# Mutating a minibinder against a Planctomycetaceae zinc ribbon protein

The target is a zinc ribbon domain-containing protein from a Planctomycetaceae bacterium.

Target sequence: MDNPLDQFPLTEAAAAAERANSKGQRLEIEFSSLKKQHQQLRLMCQALWELLRERAKFEDVALTSKMYDIQERQKSAQKQQIACEGCGRDNAANRQKCLYCGAELEDYDPFA

Starting binder sequence: DFEMQRLFLMAILEEAKEEGLKDIQKQAKKALRQNARQARRFKRLLRRLRRLLNGDDDDEEDEEEEEEEDQ

Predicted starting complex, target first:
Amino acid sequence: MDNPLDQFPLTEAAAAAERANSKGQRLEIEFSSLKKQHQQLRLMCQALWELLRERAKFEDVALTSKMYDIQERQKSAQKQQIACEGCGRDNAANRQKCLYCGAELEDYDPFA
Amino acid sequence: DFEMQRLFLMAILEEAKEEGLKDIQKQAKKALRQNARQARRFKRLLRRLRRLLNGDDDDEEDEEEEEEEDQ
């Protein structure tokens, strides 16, 4: 029933499989670490908002309205992108080659 | 997530500037830098995940030979 695992794998294929598995485990740890950092920054954001409210007596809707206004300004700025003819993905208009596939961007504007 | 958090911090920074609250301004600017750094790290992790799922072993960029020095 139980096979004793004697030693390390001795074949190249087994070593490659363990390297791939190890990379997956490290990647999972990195995502978990990033998630923790994001949660800590979220708490910092809440603390900053509460301190601002206390000193300036803002209403919650004032912040939400400001966030919406900033978002609308940013949507207008995003219109300066061009689509790659090779892969169809959007790129900044001042790029000469597509970031994703490396094809030349024929419509690029170096002055953008 | 990172986009909404950035919008939230930009709103805090703008309001703190209007009220002249310089200590909150400094902390909001610091938080915005952390948000940008985390967003870039997330993009790198997604790229590494995609390479792993596609079975690509050519991962010289995973060694992080990029040097971000504080000097």
């Amino acid at each position: 029933m139980d096979n004793p695992l004697d030693q390390f794998p001795l074949t190249e294929a087994a070593a490659a499989a363990e390297r791939a598995n190890s990379k997956g485990q490290r990647l999972e740890i990195e995502f978990s670490s990033l998630k923790k950092q994001h949660q800590q920054l979220r708490l910092m954001c809440q603390a900053l908002w509460e301190l601002l409210r206390e000193r300036a007596k803002f209403e919650d809707v004032a912040l939400t309205s400001k966030m919406y206004d900033i978002q609308e300004r940013q949507k207008s700025a995003q219109k300066q992108q061009i689509a790659c003819e090779g892969c169809g993905r959007d790129n900044a208009a001042n790029r000469q080659k597509c970031l994703y596939c490396g094809a030349e961007l024929e419509d690029y504007d170096p002055f953008a | 997530d990172f986009e909404m958090q950035r919008l939230f911090l930009m709103a805090i920074l703008e309001e703190a500037k209007e009220e002249g609250l310089k200590d909150i301004q400094k902390q909001a600017k610091k938080a915005l830098r952390q948000n940008a750094r985390q967003a870039r790290r997330f993009k790198r992790l997604l790229r590494r995940l995609r390479r792993l799922l596609n079975g690509d072993d050519d991962d010289e960029e995973d060694e992080e030979e990029e040097e971000e020095e504080d000097q």

All structures and binding changes here come from a model's prediction of each variant's interface, not from measurement.

## Where the binder's helices meet target L48 to I70

The first candidate, I24T, is predicted to be damaging. In the starting design, I24 on the binder's second helix rests against target L51 and L52, but with threonine the model cannot place the binder with confidence. A smaller, polar side chain probably covers these leucines poorly. The starting sequence remains the working design.

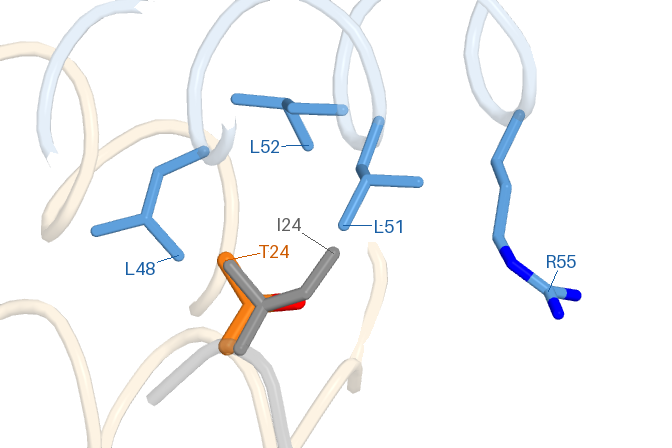
I24T beside target L48, L51, L52 and R55, with the old side chain in gray, the new one in orange and target residues in blue. Only one of the repeated predictions is pictured each time, with dashes for its possible hydrogen bonds; the discussion ignores those that don't recur across predictions.

M10I, on the first helix, leaves predicted binding about the same. Methionine and isoleucine both lie against target I70, which suggests that either hydrophobic shape serves here. The working design keeps M10.

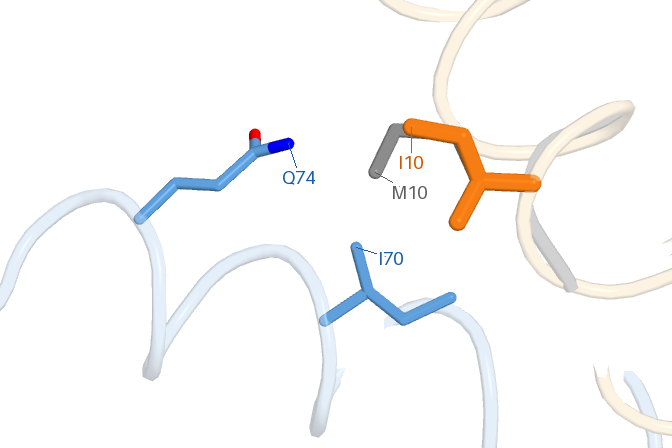
M10I with target I70 and Q74.

With E15L, the design is expected to be a stronger binder. E15, on the first helix, touches target L52, F58 and K66 and forms a salt bridge with that lysine. Leucine gives up the bridge, keeps all three neighbours and adds target L63. Elsewhere, binder A11 gains contact with target M67, and binder I24 with target R55.

The likely lesson is that a salt bridge need not repay the cost of holding a charge among mostly hydrophobic residues. E15L joins the working design.

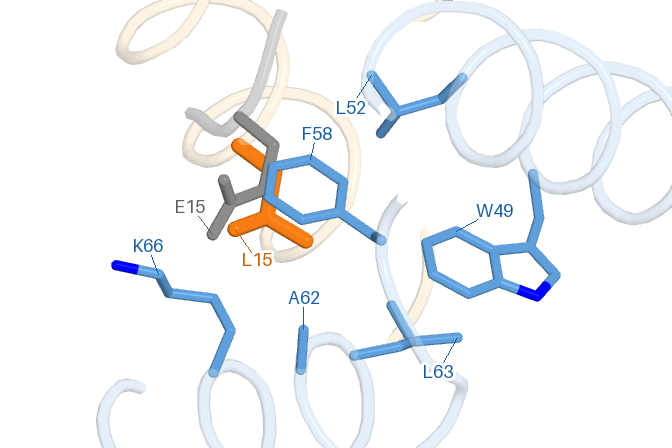
E15L among target W49, L52, F58, A62, L63 and K66.

A28Y makes the design far less likely to bind, by the model. A28, on the second helix, only grazes target L48, and the tyrosine variant yields no reliable arrangement of the complex. There may be too little room for an aromatic ring, since a lightly touching alanine does not necessarily mark an empty pocket. Alanine stays.

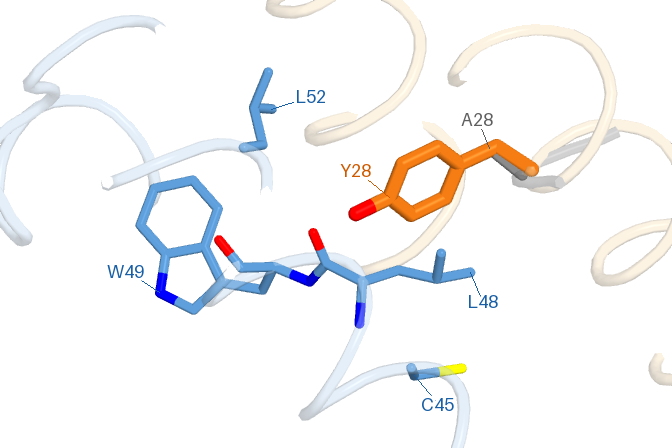
A28Y with target C45, L48, W49 and L52.

The next candidate, E18D, is predicted to be tolerated, with no clear gain. Both acids form a salt bridge from the first helix to target K66, so the pairing appears to survive shortening by one carbon. The working design retains E18.

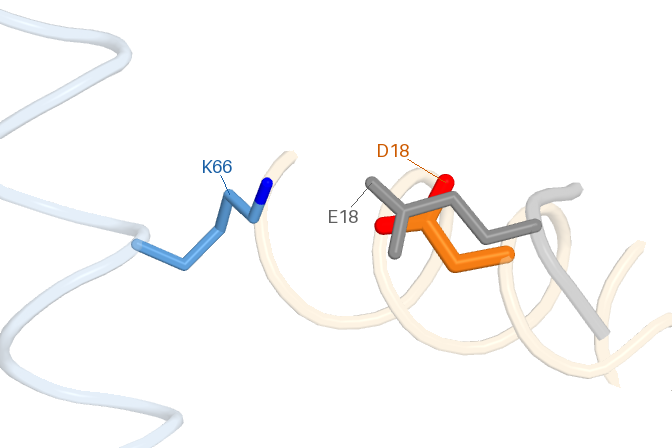
E18D next to target K66.

## Along the target's helices, from K23 to M67

Predicted binding holds steady with R48L, late in the second helix. Arginine lies against target L27, and leucine does too. The hydrocarbon stretch of arginine probably already supplies what this contact needs, and the mutation is not carried forward.

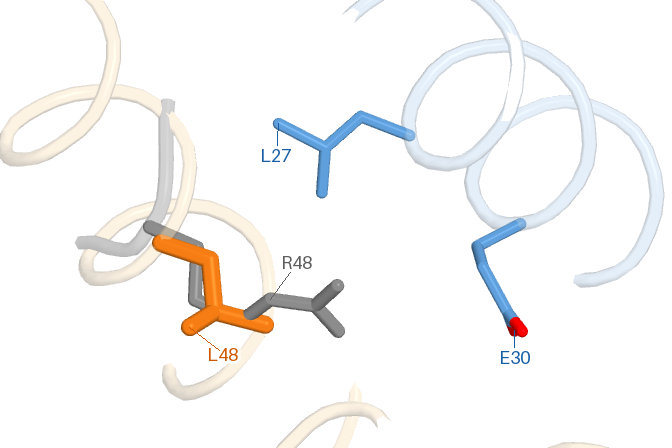
R48L with target L27 and E30.

F8Q is about as likely to bind as the working design, by the model. F8, on the first helix, reaches target C45, W49, L63 and M67. Glutamine keeps only M67, and binder L15 also loses touch with target L63. Putting a polar amide in such a hydrophobic patch would ordinarily seem costly, so the contacts do not explain the outcome. F8 is kept.

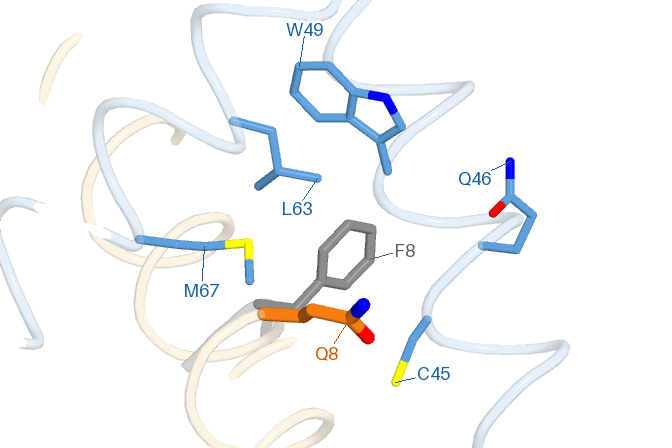
F8Q among target C45, Q46, W49, L63 and M67.

In the binder's acidic tail, E61D is predicted to be neutral. E61 has no consistent partner on the target, whereas aspartate forms a salt bridge with target K23. An exposed charge pair on a presumably flexible loop may be worth little, because water competes for both partners. The working design is unchanged.

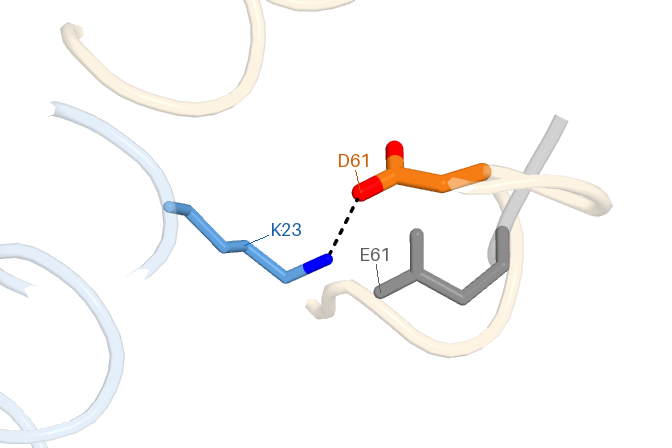
E61D with target K23.

D1S is predicted to be highly advantageous. Residue 1 sits just ahead of the first helix and only brushes target H38, whether it is aspartate or serine, so the contacts do not account for this large gain. Removing a negative charge or altering how the helix begins might matter, but both ideas are conjecture. The working design now carries D1S+E15L.

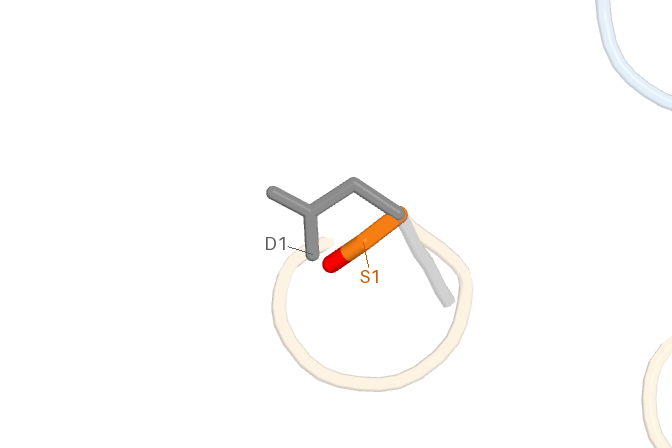
D1S at the binder's N terminus, with no target residue near enough to be drawn.

Adding Q34K gives a binder expected to be neither stronger nor weaker. At this second-helix position, glutamine and lysine both lean on target L41, plausibly through their methylene groups, and the new charge forms no salt bridge with the target. Q34 remains.

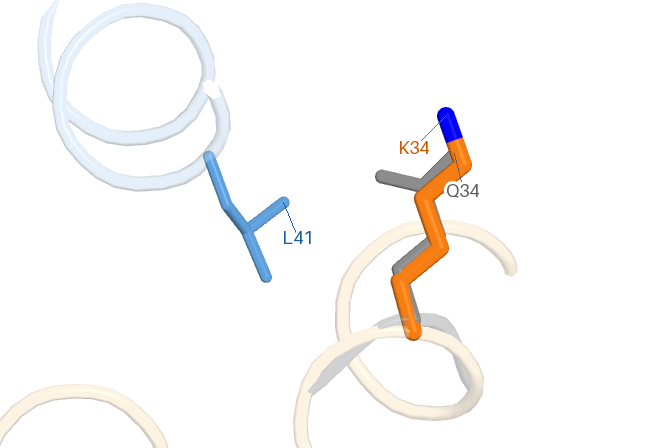
Q34K beside target L41.

## The end of the binder's second helix

L52F makes little difference to predicted binding. The binder's L52 contacts target K23 and L27. Phenylalanine keeps both and extends to target G24, while binder L49 loses its contact with target L27. The ring may simply redistribute the packing, and it is not adopted.

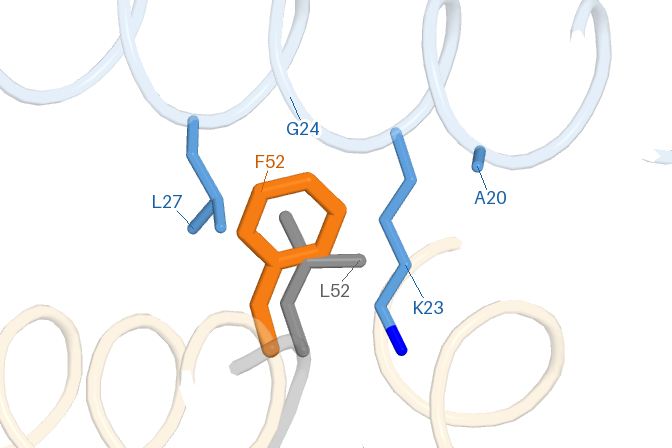
Binder mutation L52F with target A20, K23, G24 and L27.

At the same position, L52V is predicted to be tolerated. The smaller valine still reaches target K23 and L27, as leucine does. With three hydrophobic side chains faring alike, size seems to matter little here, and the working design keeps leucine.

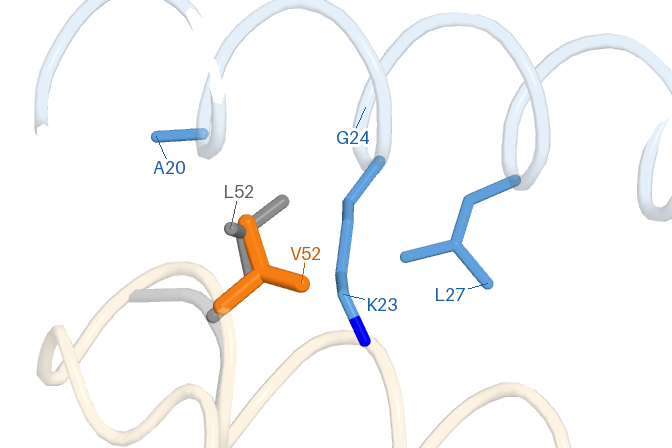
Binder mutation L52V with target A20, K23, G24 and L27.

## The first helix opposite target K66 and L52

The E14W candidate is expected to be a weaker binder. Binder E14 lies against target K66 and I70 and forms salt bridges with K66 and R73. Tryptophan touches target K66, R73 and F111, but both bridges and the I70 contact disappear, and binder L15 parts from target L63.

An acid probably suits this spot between two basic residues. Compare position 15, whose mainly hydrophobic surroundings favour leucine in the model: adjacent glutamates can have quite different jobs. E14 stays.

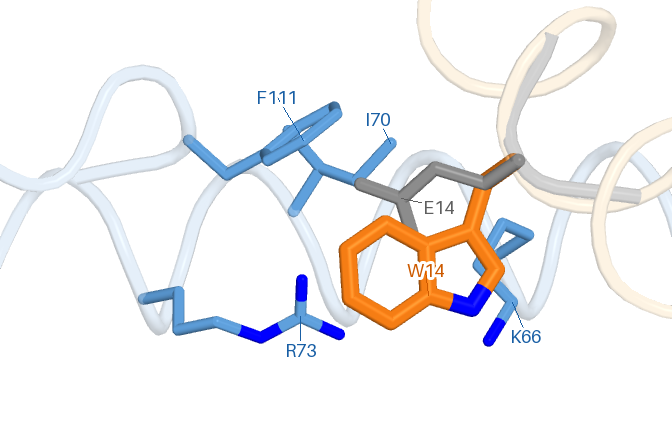
E14W with target K66, I70, R73 and F111.

A16F is predicted to be severely damaging. Binder A16 makes only glancing contact with target L52, while phenylalanine settles against target L48 and L52. In exchange, binder I24 loses target L51 and L52, and binder Q27 loses target L48. The ring appears to crowd the second helix away from its partners, which shows why a mutation's own new contacts must be weighed against its neighbours' losses. The working design keeps A16.

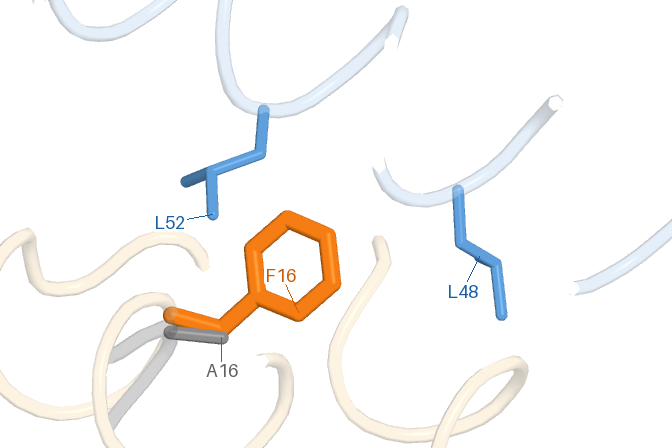
A16F beside target L48 and L52.

## Contacts at target F31 and K66

By the model, F42Y leaves the likelihood of binding essentially unchanged. Either ring sits on the second helix against target F31 and L34, so the added hydroxyl seems neither to obstruct nor to help. F42 is retained.

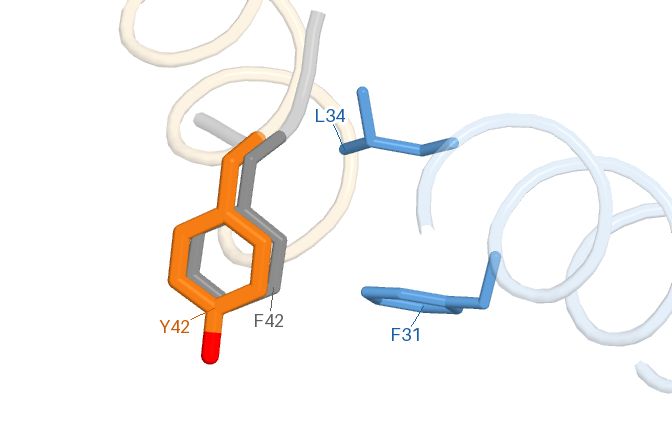
F42Y with target F31 and L34.

E18D, tried again now that the working design includes D1S, is once more predicted to be neutral. Aspartate preserves the salt bridge that glutamate makes with target K66, and the mutation is left out.

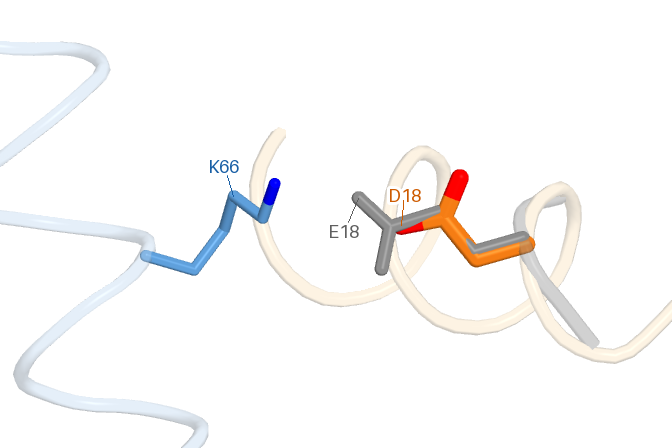
E18D in the D1S+E15L design, with target K66.

## The whole interface

The best design is D1S+E15L. It has a confidently modelled interface and is expected to be a much stronger binder than the starting design.

Final binder sequence: SFEMQRLFLMAILELAKEEGLKDIQKQAKKALRQNARQARRFKRLLRRLRRLLNGDDDDEEDEEEEEEEDQ

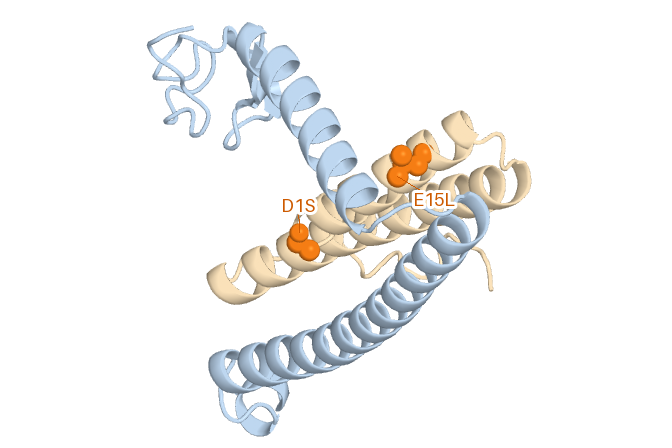
The final complex, with the target in pale blue, the binder in pale orange and the side chains changed by D1S+E15L as orange spheres.

The predictions favour a binder that covers the hydrophobic faces of the target's helices with hydrophobic side chains. The clearest cases are leucine at binder position 15, against target L52, F58 and L63, and isoleucine at 24, against target L51 and L52. Binder L7, F8, A11 and I12 extend this surface, although glutamine is tolerated at 8. Binder F42, L45, L46 and L49 cover a second patch around target L27, F31 and L34; of these four, only F42 is probed by a mutation.

Charge is favoured where it has suitable partners, most clearly glutamate at binder position 14 between target K66 and R73, while either acid serves at 18. Serine is strongly preferred to aspartate at position 1, for reasons the contacts leave open. Positions 10, 34, 42, 48, 52 and 61 accept the substitutions tried without predicted benefit.

The predictions argue against threonine at binder position 24, against trading the salt bridges at 14 for tryptophan and, most strongly, against large aromatic rings at 16 and 28, where alanine appears to leave room for the helices to fit the target.